User: The target is a bacterial cold-shock protein, and the binder is a nanobody. Both are numbered sequentially along the chains shown here.

Target: MSKGTVKWFNNQKGYGFICDEEGNDLFVHYSGIVSEMEYKTLKEGAEVEYEVSEGDKGPQAVNVKAV
Starting nanobody: EVQLLESGGGLVQAGDSLRLSCAASGRTFSSYIMGWFRQAPGKEREFVAAITSSGGYPYYADSVKGRFTISRDNAKNTVYLQMNSLKPEDTAIYYCAALDLSGRGNPFDAGDYQYWGQGTQVTVSS

Computed backbone of the complex, before any changes:
């Protein structure tokens, strides 16, 4: 599990970016968020744990959960 | 503001390789997502590749995955597209573009990029 901070998340379109510990922006799609609540959204500035997986276009955060 | 200038296009044979460069001028190059888009005659501009700020994560369209490699050198304010195993269907004008993520844009959507180069022609003959 890697750690990072939600840079922003677009609730309507279901995607956003997580800033990893090295300052790199990593794409996150709502389908990668671990939560039944709040329809799989992320709060800007939240600290999260996640894994990096290969998505359709490249690396993305999956199994994303708030810490 | 950023100004972008592509180079490296040309006429090549199917199966050849070609490397495009995009020189950026202006402030804060390292804070932009950099993208490559292409437009064939009579078609809409389509996503080719993008690379996040600081060069951390590359992204590719399905049609180029495994053949093209995007990279960036923030010290030189330059982004690159290495194109291997070129096919006639890769023929297009290739555009470099920059996206400021503070606007919450989609890096895969040409309409969300704020800055564009003039384009460089790539022609792949069979």
């Amino acid at each position: 599990m890697s750690k990072g901070t939600v840079k922003w998340f677009n609730n309507q379109k279901g995607y956003g970016f997580i800033c990893d510990e090295e300052g790199n922006d990593l794409f996150v799609h709502y389908s990668g968020i671990v939560s039944e609540m709040e329809y799989k959204t992320l709060k800007e500035g939240a600290e999260v744990e996640y894994e990096v997986s290969e998505g359709d276009k490249g690396p993305q955060a999956v199994n994303v959960k708030a810490v | 503001e950023v100004q972008l200038l592509e180079s490296g296009g040309g006429l090549v044979q199917a199966g050849d390789s070609l490397r495009l460069s995009c020189a950026a001028s202006g402030r804060t190059f390292s804070s932009y997502i950099m993208g490559w888009f292409r437009q064939a005659p009579g078609k809409e501009r389509e996503f080719v590749a993008a690379i996040t700020s600081s060069g951390g994560y590359p992204y590719y369209a399905d049609s180029v995955k495994g053949r093209f490699t995007i990279s960036r050198d923030n010290a030189k304010n330059t982004v690159y597209l290495q194109m291997n195993s070129l096919k006639p269907e890769d023929t297009a004008i290739y555009y470099c573009a920059a996206l400021d993520l503070s606007g919450r844009g989609n890096p895969f959507d040409a309409g969300d990029y704020q800055y564009w180069g003039q384009g460089t022609q790539v022609t792949v003959s069979s």

Every structure and every effect on binding discussed here comes from a computer model, not from a laboratory measurement. Before I put p.Ser54Thr, in CDR2, on the order sheet, tell me: does it hurt binding to the target?

Advisor: No, it's predicted to be essentially neutral, so the starting nanobody remains the working design. Ser54 only grazes the target's Gly23 and Asn24. Thr54 gains a hydrogen bond to Asn24, but both residues carry a hydroxyl, and the extra methyl is a small change. One added contact at the edge needn't shift the computed ranking.

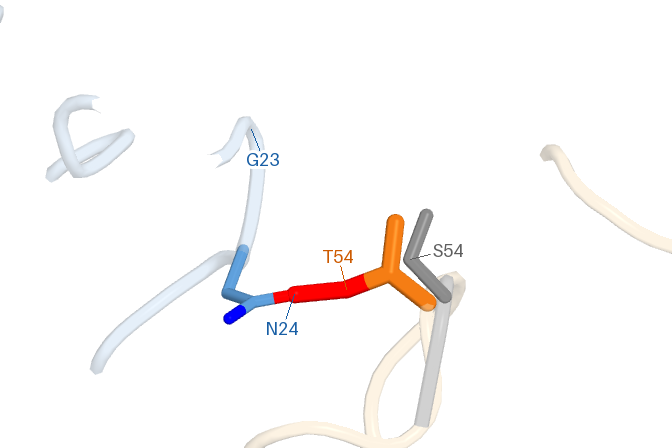
p.Ser54Thr beside the target's Gly23 and Asn24 (blue), with the old side chain in gray and the new one in orange. Only one of the repeated predictions is pictured each time, with dashes for its possible hydrogen bonds; some don't hold up in repeat predictions, and the text doesn't count them.

User: Is binding to the target enhanced by the p.Phe108Tyr variant, in CDR3?

Advisor: No, it's predicted to be greatly diminished, and the mutation is dropped. Phe108 packs against the target's Phe27 and Lys57. With Tyr108 the model can't place the side chain with confidence, so there are no new contacts to read. The only chemical difference is a hydroxyl, which suggests that this greasy spot tolerates added polarity poorly.

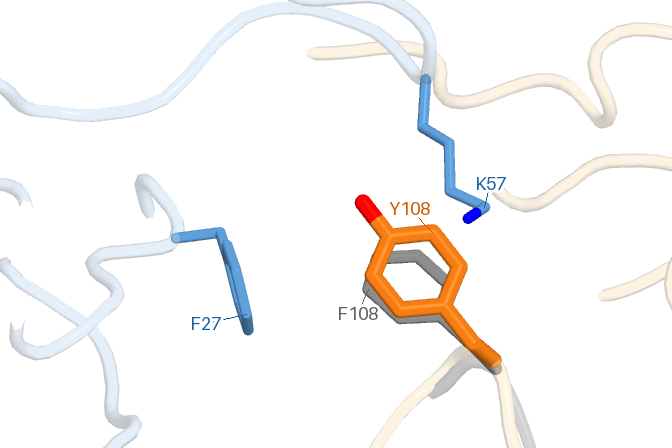
p.Phe108Tyr, with the target's Phe27 and Lys57.

User: Which better describes the p.Gly56Ala variant, in CDR2: a stronger binder than the working design, or a weaker one?

Advisor: A stronger binder, by prediction, so Ala56 is carried forward. Gly56 merely brushes the target's Asn24, whereas Ala56 packs against it, and neighboring Ser54 now hydrogen-bonds to Asn24 too. There is a cost: Thr52 and Ser53 both lose their hydrogen bonds to Asp25. The likely gain is the methyl group, which gives Asn24 something to rest on where glycine offers no side chain.

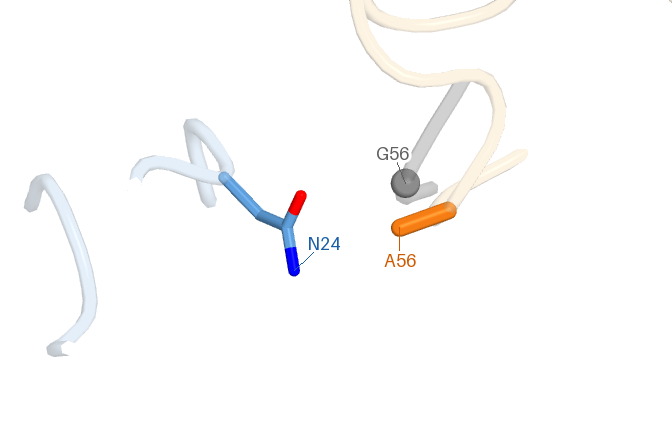
p.Gly56Ala, with the target's Asn24.

User: Rank p.Tyr59Thr, also in CDR2, against the working design: which binds the target more strongly?

Advisor: The working design, by a wide predicted margin, so Tyr59 stays. Its ring packs across the target's Phe27, Lys57, Gly58 and Pro59, and its side chain hydrogen-bonds to the backbone of Phe27 and Pro59. Thr59 gets no trustworthy placement. Threonine keeps a hydroxyl but is far smaller and has no ring, so the lost aromatic surface probably matters.

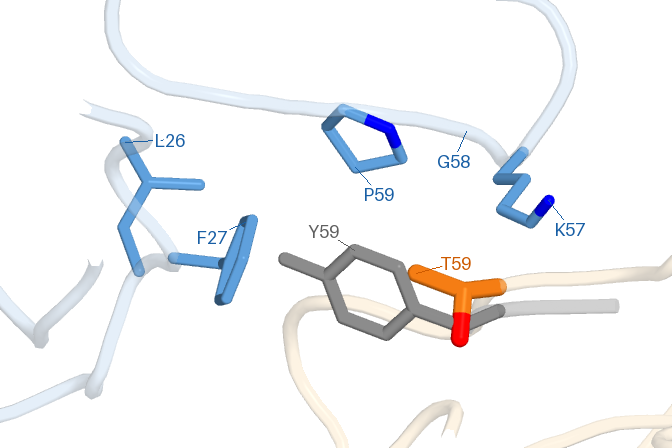
p.Tyr59Thr, with the target's Leu26, Phe27, Lys57, Gly58 and Pro59.

User: Now a pair in CDR2, p.Pro58Ser with p.Tyr59His. Does it hurt binding?

Advisor: Yes, binding is predicted to suffer, and neither mutation is kept. Residue 58 skims Lys57, Gly58 and Pro59 of the target before and after. His59 still packs on Lys57 and Pro59 and hydrogen-bonds to the backbone of Lys57, but it loses Phe27 and Gly58. Histidine's smaller ring may cover less of the surface, though the pair can't show how much each mutation contributes.

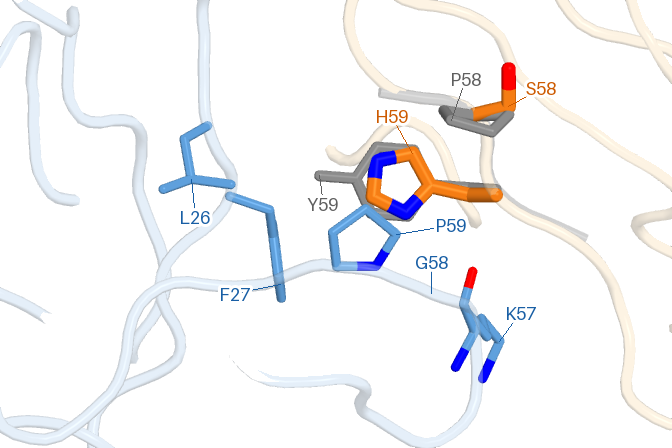
p.Pro58Ser and p.Tyr59His, with the target's Leu26, Phe27, Lys57, Gly58 and Pro59.

User: Is binding enhanced by the p.Tyr57Lys variant, in CDR2?

Advisor: No, the model expects it to be severely diminished, so Tyr57 stays. Tyr57 hydrogen-bonds to the target's Asp20 and packs on Asn24, Asp25, Leu26 and Pro59. Lys57 of the binder keeps only Leu26 and Pro59, and the binder's Leu101 loses its packing on Asp25. A positive charge near two aspartates might sound attractive, but it apparently doesn't make up for the missing aromatic ring.

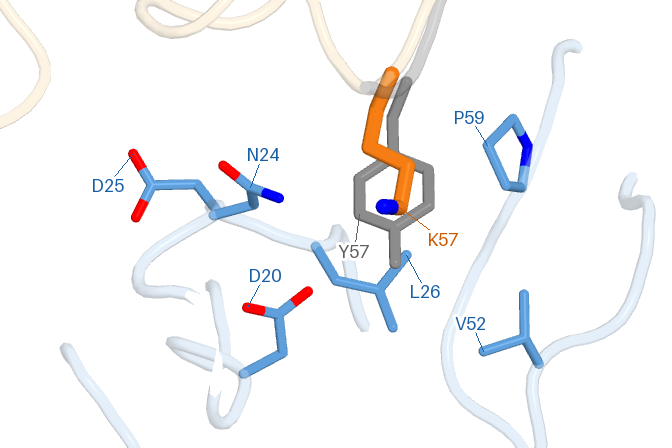
p.Tyr57Lys, with the target's Asp20, Asn24, Asp25, Leu26, Val52 and Pro59.

User: Next, p.Ile33Leu in CDR1 together with p.Ser54Thr in CDR2. Is the double variant a stronger binder than the working design, or a weaker one?

Advisor: A stronger binder, by prediction, and both mutations join the working design. The contacts don't explain why. Leu33 touches the target's Phe17 more lightly than Ile33 did, Thr54 keeps the hydrogen bond to Asn24 that Ser54 already had, and Tyr57 loses its hydrogen bond to Asp20. Thr54 alone looked neutral earlier, which hints at Leu33, but that was before Ala56 was in place, so the credit stays shared.

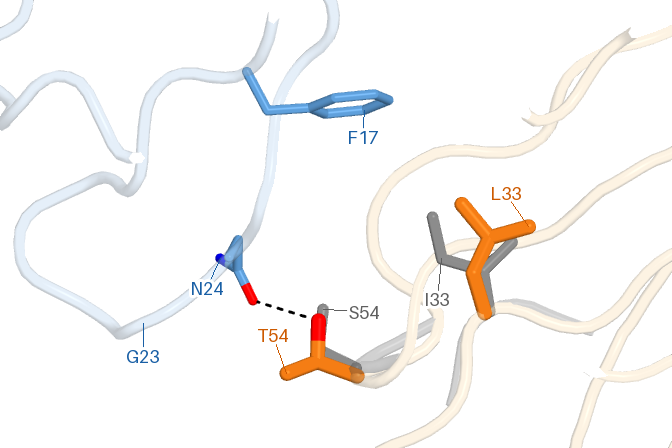
p.Ile33Leu and p.Ser54Thr, with the target's Phe17, Gly23 and Asn24.

User: Rank p.Arg104Tyr, in CDR3, against the working design: which binds more strongly?

Advisor: Neither; the two are predicted to be equivalent, and Arg104 stays. Arg104 packs on the target's Trp8 and forms a salt bridge with Glu44. Tyr104 gives up the salt bridge but still packs on Trp8. An aromatic ring is a natural partner for tryptophan, which may offset the lost charge pairing.

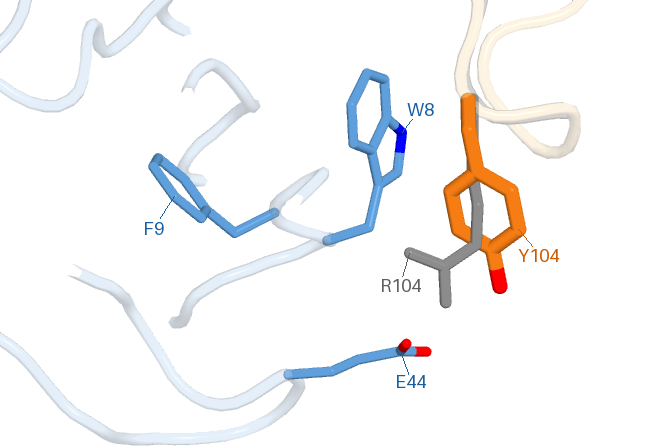
p.Arg104Tyr, with the target's Trp8, Phe9 and Glu44.

User: Before p.Phe108Leu, in CDR3, goes on the order sheet: does it hurt binding?

Advisor: Yes, binding is predicted to weaken, so Phe108 remains. Leu108 still packs on the target's Lys57 but no longer on Phe27. Elsewhere, the binder's Phe47 loses Lys57 and Leu101 loses Trp8, while Asp62 gains a salt bridge with Lys57. Leucine is greasy but not aromatic, so position 108 seems to need the flat ring as well as the lack of polarity.

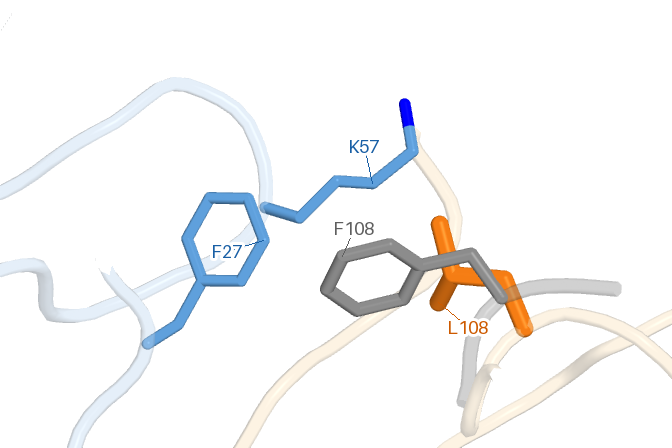
p.Phe108Leu, with the target's Phe27 and Lys57.

User: Is binding enhanced by p.Pro58Phe, in CDR2?

Advisor: No, it's predicted to be diminished, and Pro58 stays. The contacts give little explanation: residue 58 grazes the target's Lys57, Gly58 and Pro59 with either side chain. The one listed loss is Leu101's packing on Trp8, some way off in CDR3. A large ring that gains no new contact may simply be awkward to accommodate here.

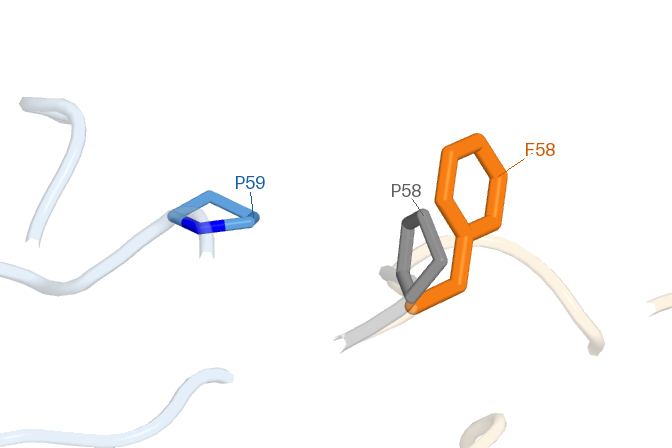
p.Pro58Phe, with the target's Pro59.

User: Which better describes p.Leu101Lys with p.Arg104Tyr, both in CDR3: a stronger binder or a weaker one?

Advisor: A much weaker one, by prediction, and neither is adopted. Leu101 packs on the target's Lys7, Trp8, Phe17 and Asp25, and its backbone hydrogen-bonds to Trp8. Lys101 keeps none of that packing, only a backbone hydrogen bond to Lys7. Tyr104 does well, packing on Trp8 and Glu44 and hydrogen-bonding to Glu44. Since Tyr104 alone looked neutral, suspicion falls on Lys101, which puts a charge in a greasy pocket beside another lysine.

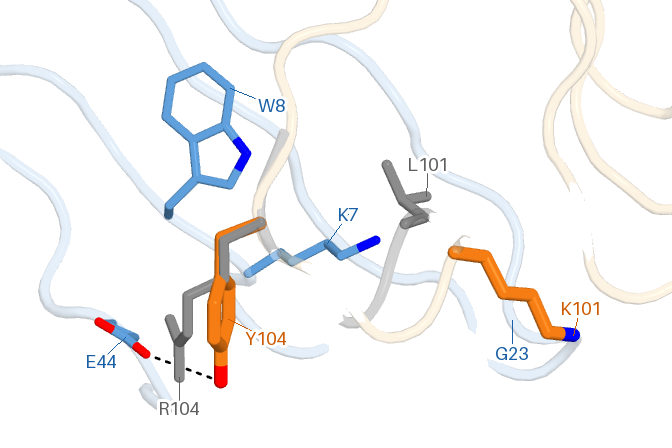
p.Leu101Lys and p.Arg104Tyr, with the old binder laid onto the new pose and the target's Lys7, Trp8, Gly23 and Glu44.

User: Rank p.Gly103Thr, in CDR3, against the working design: which binds more strongly?

Advisor: The variant, by prediction, so Thr103 is carried forward. Neither Gly103 nor Thr103 has a steady contact with the target. The change shows up next door, where the backbones of Arg104 and Asn106 each gain a hydrogen bond to Tyr15, while Leu101 loses its packing on Trp8. Threonine is less flexible than glycine, so it may help hold the loop in a binding shape.

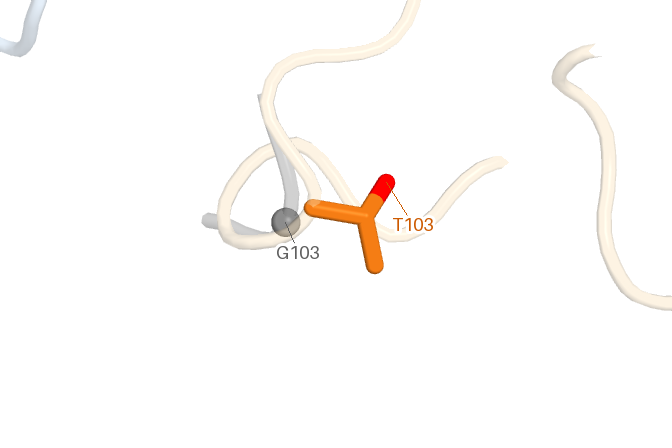
p.Gly103Thr, where no target residue is close enough to be drawn.

User: Does p.Asp112His, in CDR3, hurt binding?

Advisor: No, it's predicted to be essentially neutral, and Asp112 is kept. Both side chains only skim the target's Tyr15. Swapping a negative charge for an imidazole ring is a real chemical change, but at the rim, with so little contact, it has little to act on.

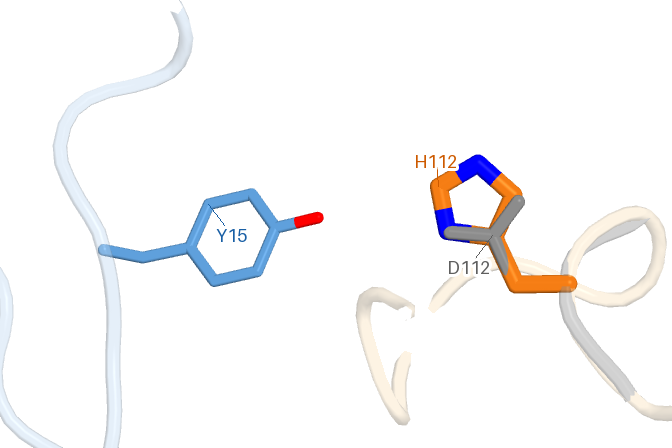
p.Asp112His, with the target's Tyr15.

User: Is binding enhanced by p.Tyr59Asp in CDR2 combined with p.Asn106Ile in CDR3?

Advisor: No, it's predicted to be drastically diminished, and both are rejected. Tyr59 still has its broad packing and two hydrogen bonds, and Asn106 packs on the target's Tyr15 and hydrogen-bonds to it through its backbone. The model places neither replacement confidently. Aspartate has no ring to cover the surface Tyr59 covers, which probably hurts, but the pair can't reveal what Ile106 does by itself.

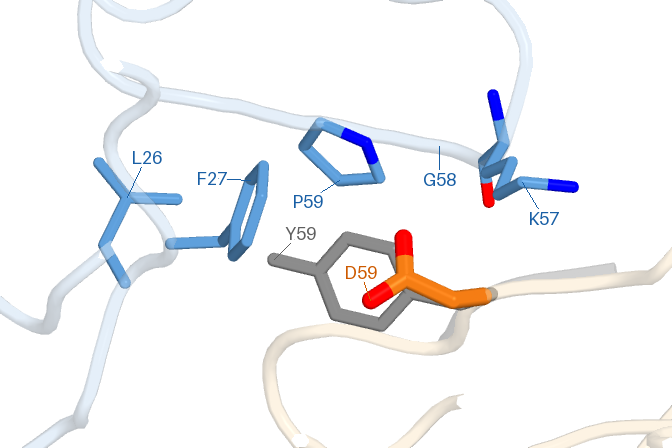
p.Tyr59Asp, with the target's Leu26, Phe27, Lys57, Gly58 and Pro59.

User: Which better describes p.Tyr59Trp: a stronger binder than the working design, or a weaker one?

Advisor: A weaker one, by prediction, so Tyr59 holds its place. Trp59 still packs on the target's Phe27, Lys57 and Gly58 and hydrogen-bonds to the backbone of Pro59. It loses its packing on Pro59 and the hydrogen bond to Phe27's backbone, and the binder's Tyr57 loses Asn24. Tryptophan is aromatic but bulkier and lacks the hydroxyl, so a ring alone doesn't seem to be enough.

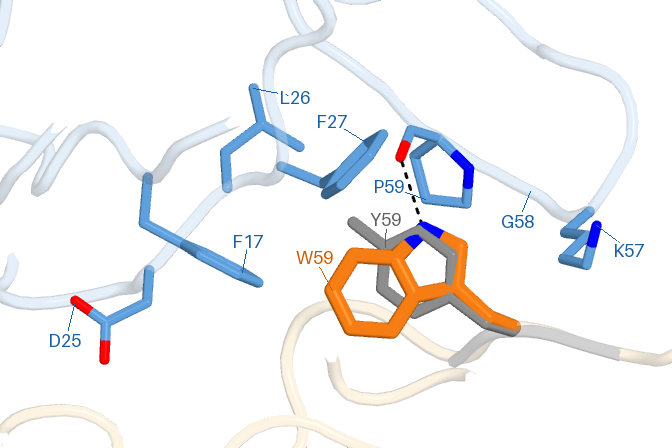
p.Tyr59Trp, with the target's Phe17, Asp25, Leu26, Phe27, Lys57, Gly58 and Pro59.

User: Rank p.Leu33Phe, in CDR1, against the working design: which binds more strongly?

Advisor: The working design, by prediction, so Leu33 stays. Both side chains pack on the target's Phe17, and with Phe33 the binder's Leu101 even regains Trp8. But Tyr57 loses its packing on Asn24, and Tyr59 loses its hydrogen bond to Phe27's backbone. Phenylalanine's extra bulk may nudge the CDR2 contacts out of place.

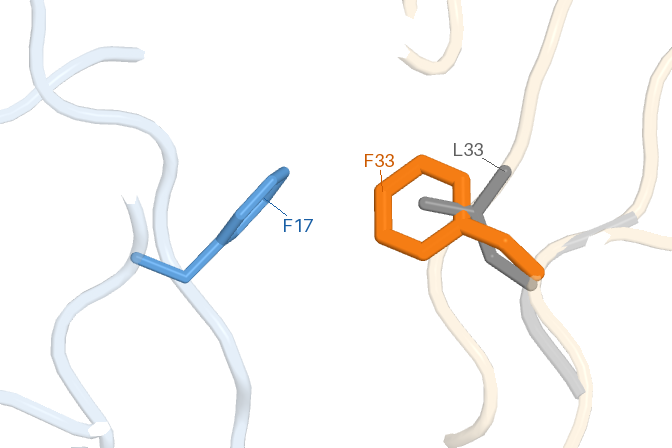
p.Leu33Phe, with the target's Phe17.

User: And p.Tyr59Leu in CDR2 with p.Pro107Tyr in CDR3: does the pair hurt binding?

Advisor: Yes, badly, according to the model, and neither is kept. Leu59 retains only Gly58 of the target and loses both hydrogen bonds. Tyr107 leaves Phe17, where Pro107 packs, for Phe27 and Lys57. Phe47 loses Lys57, and the backbones of Arg104 and Asn106 lose Tyr15. Leucine has neither ring nor hydroxyl, in keeping with the other changes at 59, but Tyr107's share can't be separated.

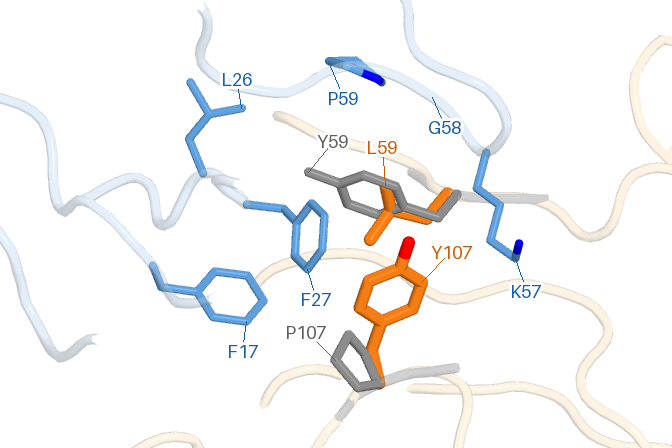
p.Tyr59Leu and p.Pro107Tyr, with the target's Phe17, Leu26, Phe27, Lys57, Gly58 and Pro59.

User: Where does that leave the working design, and what does this target want from a binder?

Advisor: The best design carries p.Ile33Leu, p.Ser54Thr, p.Gly56Ala and p.Gly103Thr, and is predicted to bind far more strongly than the starting nanobody.

Final nanobody: EVQLLESGGGLVQAGDSLRLSCAASGRTFSSYLMGWFRQAPGKEREFVAAITSTGAYPYYADSVKGRFTISRDNAKNTVYLQMNSLKPEDTAIYYCAALDLSTRGNPFDAGDYQYWGQGTQVTVSS

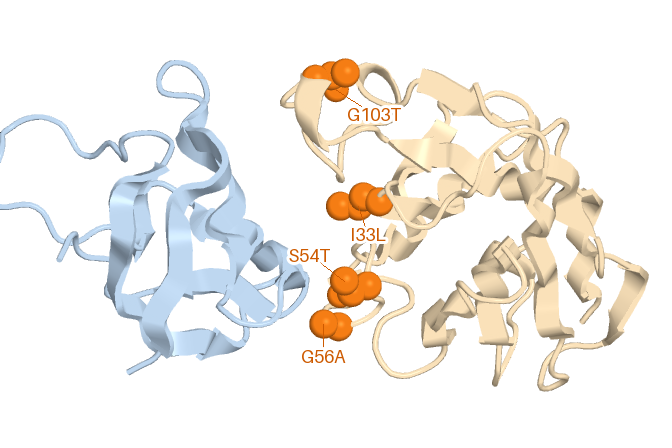
The whole final complex, target pale blue and binder pale orange, with the side chains that differ from the start as orange spheres.

The predictions favor a binder that covers the target's exposed aromatic and greasy surface and adds hydrogen bonds around it. Tyr59 is the clearest anchor: it offers both a ring and a hydroxyl, and all five replacements tried there, alone or in pairs, rank lower. Tyr57 also favors an aromatic ring over lysine. Position 108 wants plain phenylalanine, since tyrosine adds polarity and leucine lacks the ring. Leu101 suits a greasy pocket, and a lysine there is the likely culprit in a failed pair.

Around these anchors, small adjustments look better than large ones. Alanine at 56 meets Asn24, leucine at 33 looks preferable to phenylalanine, and threonine at 103 may help by steadying its loop. Position 104 accepts arginine or tyrosine, both able to pack on Trp8, while 54 and 112 seem tolerant. Lys65, never varied, pairs with Glu54 and hydrogen-bonds to the backbone of Gly55 and Asp56, so it is worth keeping.

The predictions advise against shrinking or charging the central aromatics, adding bulk at 33 or 58, and judging a mutation by one contact: Leu101's packing on Trp8 disappears in winning and losing designs alike.